# Fitting a minibinder to the helices of penicillinase repressor

This site on the bacterial penicillinase repressor poses a mixed chemical problem. Its helices display leucines, valines and methionines among glutamates, lysines and arginines, so a binder must cover greasy surface while accommodating the charges beside it. The starting binder has 63 residues and three helices.

Target sequence: MKEGTVTLSRLELEVMRPLWTLGKATVREVLEALPEDRRPEYTTVQTIIYRLEAKGAVTRVKKVGNAHVFAPAITQKSTVGTLVEELLRRLGGTPEPVMAHLVESGKIGLKELRQLEAMIQDAKGSRKK

Starting binder: QEEEEEEEEEEMVDYLAEPHPQYLLRALLRRMLRSSPDPGGAYDAVLRYIRRLERRVEDDDDD

Predicted complex (target, then binder):
Amino acid sequence: MKEGTVTLSRLELEVMRPLWTLGKATVREVLEALPEDRRPEYTTVQTIIYRLEAKGAVTRVKKVGNAHVFAPAITQKSTVGTLVEELLRRLGGTPEPVMAHLVESGKIGLKELRQLEAMIQDAKGSRKK
Amino acid sequence: QEEEEEEEEEEMVDYLAEPHPQYLLRALLRRMLRSSPDPGGAYDAVLRYIRRLERRVEDDDDD
Repeated sequence: MKEGTVTLSRLELEVMRPLWTLGKATVREVLEALPEDRRPEYTTVQTIIYRLEAKGAVTRVKKVGNAHVFAPAITQKSTVGTLVEELLRRLGGTPEPVMAHLVESGKIGLKELRQLEAMIQDAKGSRKK
Repeated sequence: QEEEEEEEEEEMVDYLAEPHPQYLLRALLRRMLRSSPDPGGAYDAVLRYIRRLERRVEDDDDD
């Protein structure tokens, strides 16, 4: 499994999500798992899956009739970590603008901030020992 | 062109936060601690920043 070198666009990440959920899927199955109101054309999804395969993010695992079945070759957890580091590198390496954006957009609220604060407080206390 | 790049990066952040914002938060925290010029004060600097964000959220709570 390749780790730490794959860069994914937003649309590519959207395609990876159904693959991670389903475990393996045909192009049709990925298409049908995408939100109906923003669902791309079949050929668009097919093109994206082939690009992901070329990048090493998915693999062909079998063929059913004329349809290839694809599986993710990278995990969601490792992909988030890799993409965050790449994003921060392009932004000049500071995480503060990303954190501010998440707060402003509502993705991170007071509950999450207090949990993070508590976690850092515990880590700080343990380090003293 | 630069505007387009920034918009793509914000969209990527939004997608990385769902459905597991904790993965994104942990990665950002790790980066904040790692990039601190003073490892001994890194936790305090991160705590100050988090508390600043908490105040910003509380100030925006008047709808």

Nothing here is measured experimentally: structures and binding effects alike are computational predictions. Each design makes replacements in the best binder so far, called the template, and is compared with it.

## 1. Binder positions 19 and 24

The change is proline 19 to asparagine with leucine 24 to phenylalanine, and the predicted verdict is stabilizing for binding. Pro19, in the first helix, only grazes target Gln76, whereas Asn19 rests against target Arg17. In the second helix, Phe24 keeps the leucine's contact with target Leu102 and also reaches Val84, plausibly because a ring spans more hydrophobic surface. Either replacement could supply the gain, and both enter the template.

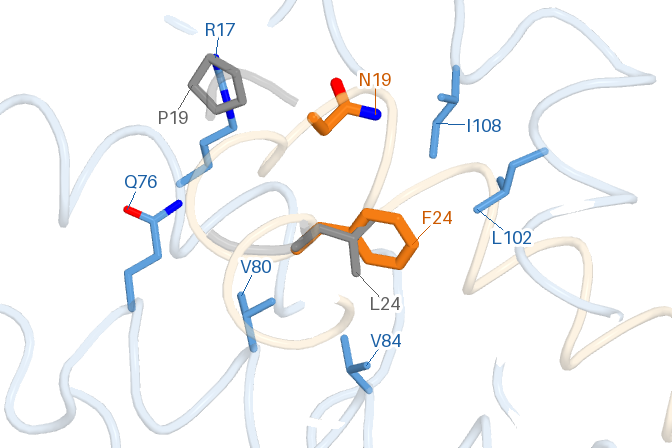
Proline 19 to asparagine and leucine 24 to phenylalanine near target Arg17, Val84 and Leu102, with old side chains gray, new ones orange and target residues blue. Each close-up shows one of several predicted models, with close polar atoms joined by dashes; the text counts only contacts that most of the models share.

## 2. Binder positions 9 and 20

The sequence containing glutamate 9 to alanine and histidine 20 to phenylalanine is predicted to bind more loosely. Ala9 gives up the salt bridge to target Arg90 and the contact with Leu87. In the loop, Phe20 still lies against target Arg17, Trp20 and Val80, but cannot make the histidine's hydrogen bond to Gln76. Either polar loss could matter, and neither replacement is kept.

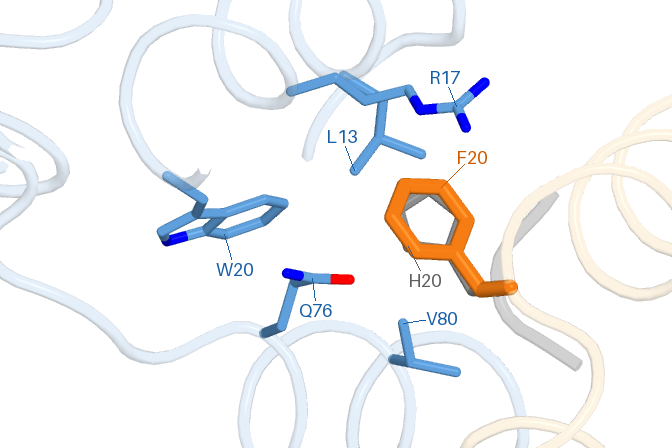
Histidine 20 to phenylalanine among target Arg17, Trp20, Gln76 and Val80.

## 3. Binder positions 53 and 58

After leucine 53 to tryptophan and glutamate 58 to aspartate, the binder is expected to hold the target far more loosely than the template does. Both sit in the third helix. Trp53 keeps target Leu113 but trades Met99 for Val103 and Glu104, perhaps being too bulky for the leucine's place. The shorter Asp58 loses both target Leu110 and the salt bridge to Arg114. The pair is dropped.

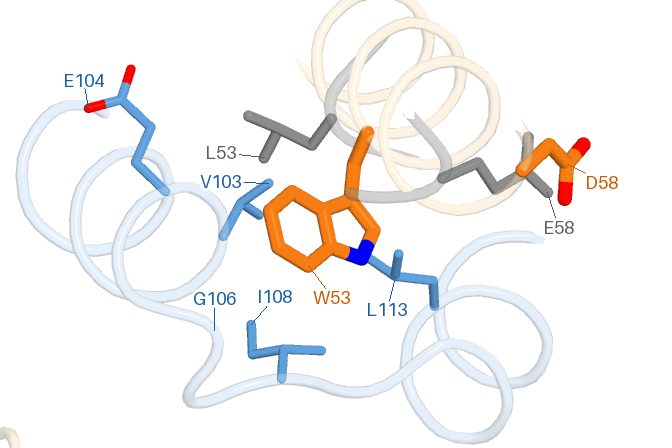
Leucine 53 to tryptophan and glutamate 58 to aspartate, with the old binder overlaid on the new pose and target Val103, Glu104 and Leu113 drawn.

## 4. Binder positions 19 and 51

Put simply, asparagine 19 to glutamine with arginine 51 to asparagine makes the modeled binder stick much less tightly. Gln19 still touches target Arg17 and forms a hydrogen bond to it. Asn51, short and neutral, loses the arginine's packing and salt bridge with target Glu117. That loss is the likelier cause, though it is not isolated. The template stands.

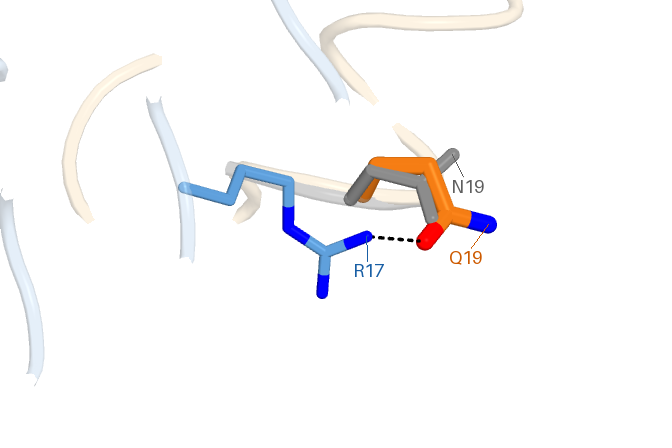
Asparagine 19 to glutamine beside target Arg17.

## 5. Binder position 10

With glutamate 10 to phenylalanine, predicted binding goes up. The glutamate, in the first helix, only brushes target Leu91 and His101. The phenylalanine settles against both and adds Val98. An aromatic ring probably suits this largely nonpolar patch better than a carboxylate, which is costly to strip of water. Phe10 joins the template.

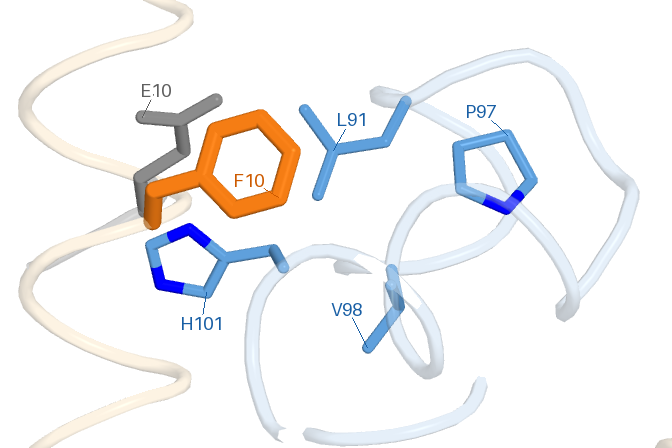
Glutamate 10 to phenylalanine near target Leu91, Val98 and His101.

## 6. Binder positions 9 and 43

When glutamate 9 to alanine and tyrosine 43 to aspartate are modeled, the complex is essentially unaffected. Ala9 retains only target Leu91 and again lacks the Arg90 salt bridge. In the third helix, Asp43 loses target Ala123 but keeps Ile120 and Lys124 and pairs its charge with Arg127. The effects may cancel, or both may be small; in the latter case, Phe20 would better explain design 2. Neither is carried forward.

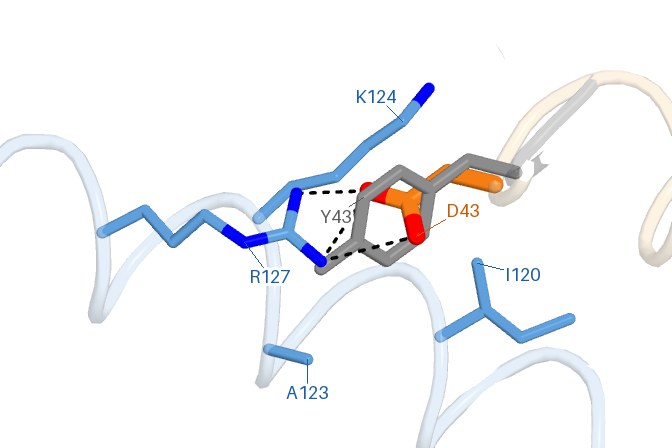
Tyrosine 43 to aspartate near target Ile120, Lys124 and Arg127.

## 7. Binder position 58

The change is glutamate 58 to asparagine, and the computed verdict is neutral for binding. Asn58 stays against target Leu110 but forfeits the salt bridge to Arg114, so that bridge appears dispensable. This casts suspicion on Trp53 in design 3, although Asp58 also lost Leu110 there. The template keeps Glu58.

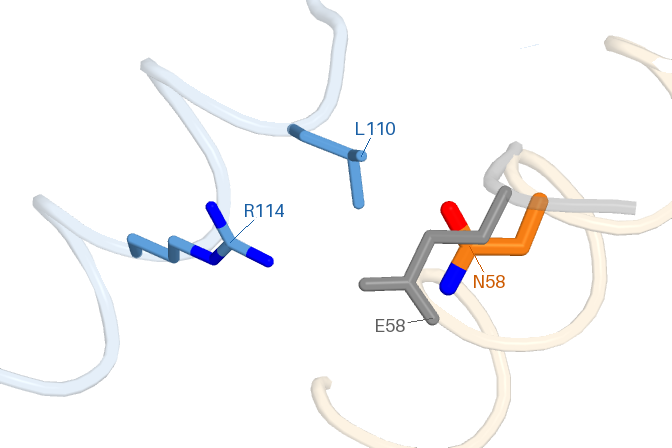
Glutamate 58 to asparagine beside target Leu110 and Arg114.

## 8. Binder position 13

The sequence containing valine 13 to leucine is predicted to bind more loosely. Val13, in the first helix, sits against target Val98 and Leu102. Leucine keeps Val98 but exchanges Leu102 for Leu87, while binder Leu28 slips off target Leu88. Both side chains are hydrophobic, so the trouble is probably shape, with the longer one disturbing nearby packing. Val13 stays.

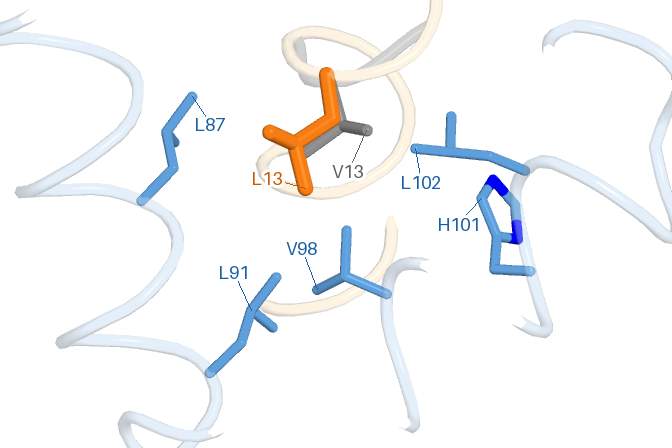
Valine 13 to leucine among target Leu87, Val98 and Leu102.

## 9. Binder positions 31 and 51

After arginine 31 to lysine and arginine 51 to valine, the predicted hold on the target is far looser than the template's. Arg31, in the second helix, forms a salt bridge with target Glu85, donates a hydrogen bond to the Gly93 backbone and lies against Leu88 and Pro95. Lysine has the charge but not the branched guanidinium group, and keeps only Leu88. Val51 loses target Glu117, as Asn51 did. Both losses may contribute, and both arginines stay.

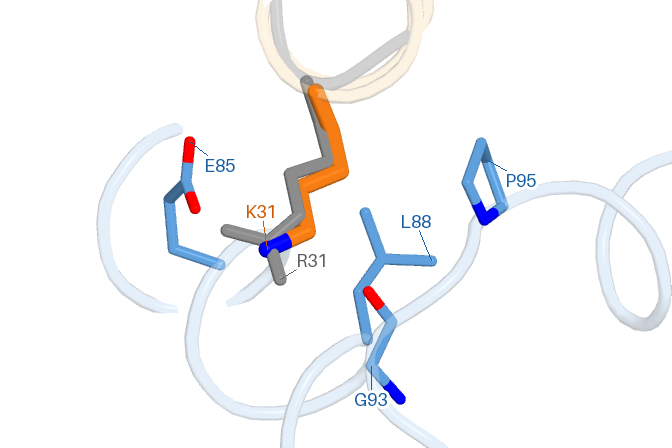
Arginine 31 to lysine among target Glu85, Leu88, Gly93 and Pro95.

## 10. Binder positions 9 and 49

Put simply, glutamate 9 to lysine with tyrosine 49 to leucine is expected to make the binder stick much less tightly. Lys9 preserves the packing and bonds to the backbone of target Arg90, but sets a positive charge where a salt bridge was. In the third helix, Tyr49 covers target Glu96 and Met99, whereas leucine scarcely reaches Glu96. The charge reversal, the missing ring or both could be responsible. The pair is discarded.

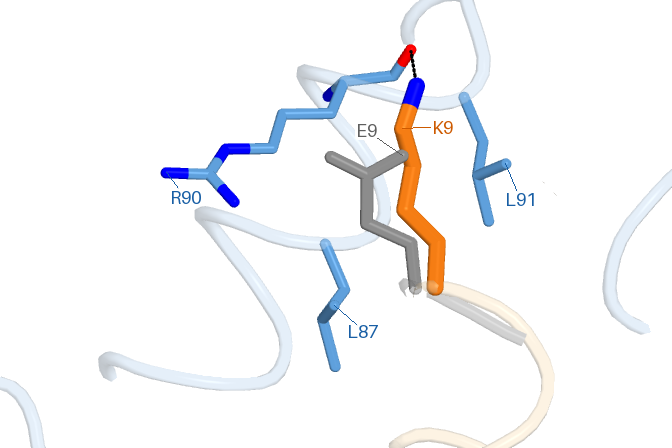
Glutamate 9 to lysine near target Leu87, Arg90 and Leu91.

## 11. Binder position 19

With asparagine 19 to glutamate, computed binding goes down. In this template, Asn19 makes hydrogen bonds with target Arg17, including one involving backbone. Glutamate exchanges them for a salt bridge to the same arginine. The ion pair apparently does not repay what is lost, and binder Arg31 and Met32 also shed some packing. Asn19 remains.

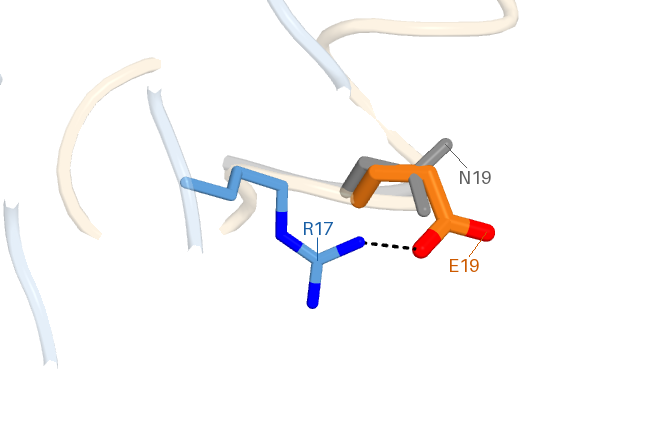
Asparagine 19 to glutamate beside target Arg17.

## 12. Binder position 29

When leucine 29 to phenylalanine is modeled, the complex is destabilized. Leu29, in the second helix, meets target Met119 and Ile120. The ring leaves Ile120 and spreads across target Met99, Ile108, Glu112, Gln115, Leu116 and Met119. This broader contact does not explain the decline, though crowding or the loss of Ile120 might. Leu29 is retained.

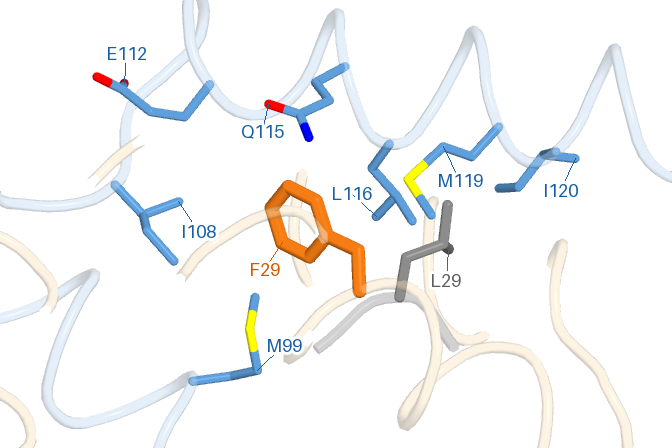
Leucine 29 to phenylalanine among target Met99, Ile108, Leu116, Met119 and Ile120.

## 13. Binder positions 28 and 62

The change is leucine 28 to methionine with aspartate 62 to alanine, and the predicted verdict is stabilizing for binding. In this template, Leu28 in the second helix contacts only target Leu88. The flexible, unbranched methionine also reaches Val84, Pro95, Val98 and Met99, and binder Tyr49 gains a hydrogen bond to the target Glu96 backbone. Position 62 has no lasting target contact before or after, so Met28 is the likelier contributor, although it is not tested alone. Both enter the template.

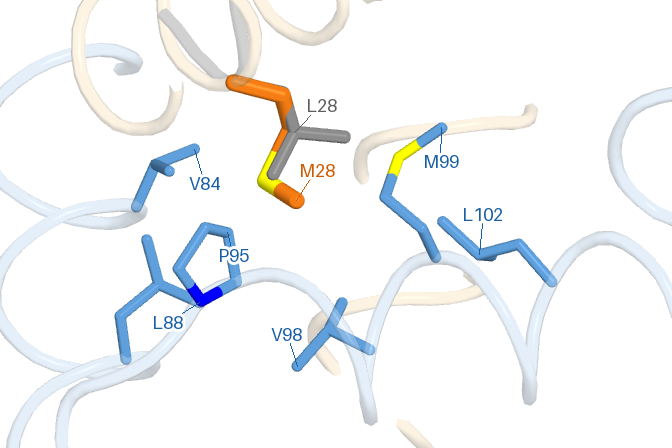
Leucine 28 to methionine among target Val84, Leu88, Pro95, Val98 and Met99.

## 14. Binder position 17

The sequence containing alanine 17 to glutamate is predicted to bind more loosely. Ala17, in the first helix, just skims target Leu102. Glutamate presses against target Leu102 and Ile108 and approaches Glu112. Placing a carboxylate between hydrophobic side chains and a like charge probably costs more than the added contact returns. Ala17 stays.

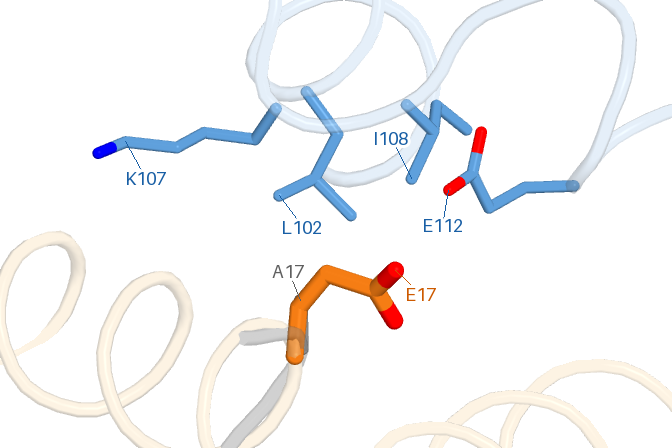
Alanine 17 to glutamate near target Leu102, Ile108 and Glu112.

## 15. Binder positions 23 and 29

After tyrosine 23 to aspartate and leucine 29 to alanine, the binder is expected to hold on far more loosely than the template does. In the second helix, Asp23 still touches target Lys77 and Val80 and forms a hydrogen bond to Gln76, but offers much less surface than the ring. Ala29 keeps target Met119 and, like Phe29, loses Ile120. Either reduction in size could underlie the decline, and neither is kept.

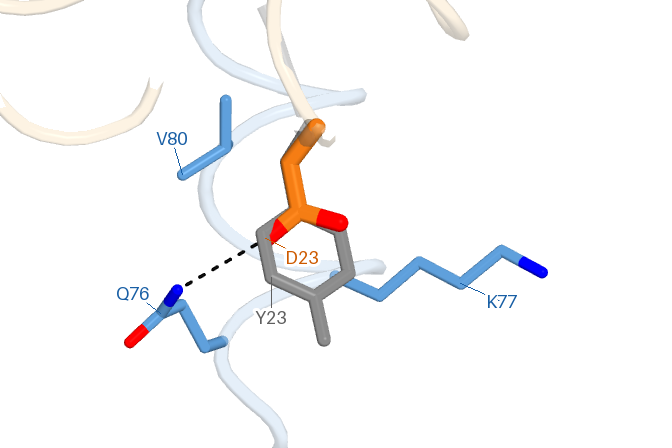
Tyrosine 23 to aspartate beside target Gln76, Lys77 and Val80.

## 16. Binder position 14

Put simply, aspartate 14 to glutamate leaves the modeled binder sticking about as before. In the first helix, both acids form a hydrogen bond to target His101 and touch Lys107. The longer glutamate adds packing against His101 without evident benefit, so the template keeps Asp14.

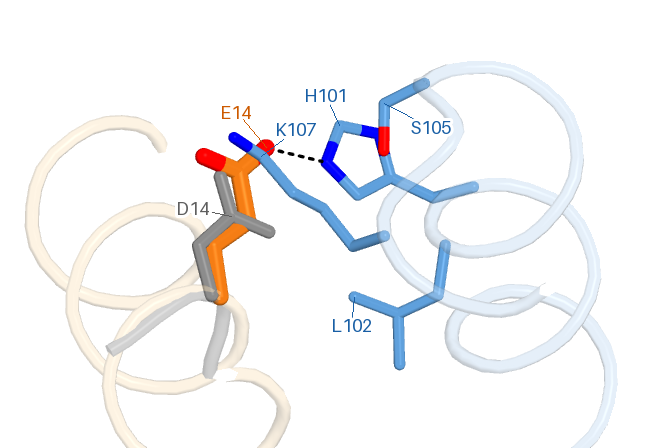
Aspartate 14 to glutamate near target His101 and Lys107.

## What the target wants from a binder

The best binder is design 13, carrying Phe10, Asn19, Phe24, Met28 and Ala62. It is predicted to bind far better than the starting binder, and its interface is modeled with confidence.

Final binder: QEEEEEEEEFEMVDYLAENHPQYFLRAMLRRMLRSSPDPGGAYDAVLRYIRRLERRVEDDDAD

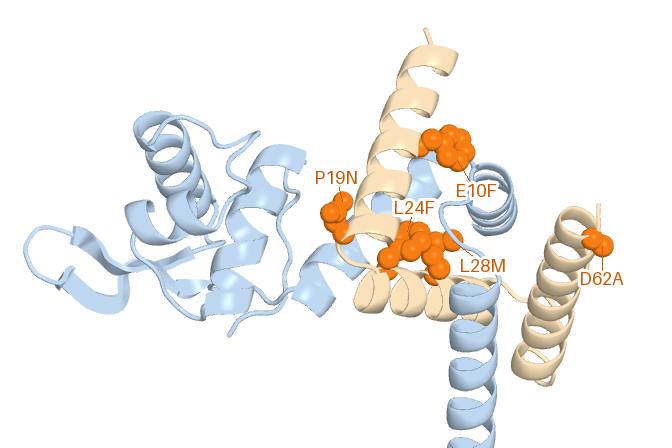
The whole final complex, with the target pale blue, the binder pale orange and side chains that differ from the start as orange spheres.

The predictions favor well-fitted hydrophobic side chains over the target surface from Val84 to Leu102: an aromatic ring at binder position 10, a compact valine at 13 and, on evidence from paired replacements, phenylalanine at 24 and methionine at 28. Binder Leu29 appears to suit target Met119 and Ile120. Binder Tyr23, Tyr49 and Leu53 also seem worth keeping, although each is changed only alongside another residue.

Among polar binder residues, the predictions favor a neutral asparagine at 19 facing target Arg17. Paired replacements also point to His20 for target Gln76, Arg31 for Glu85 and the Gly93 backbone, and Arg51 for Glu117. Binder position 14 accepts either acid, 58 tolerates asparagine, and 43 may tolerate aspartate.

The predictions disfavor glutamate at binder positions 17 and 19, extra bulk at 13 and 29, and possibly tryptophan at 53 or a positive charge at 9. A new salt bridge or wider contact is not enough by itself: the favored side chains seem to match both the shape and the polarity of the patch they face.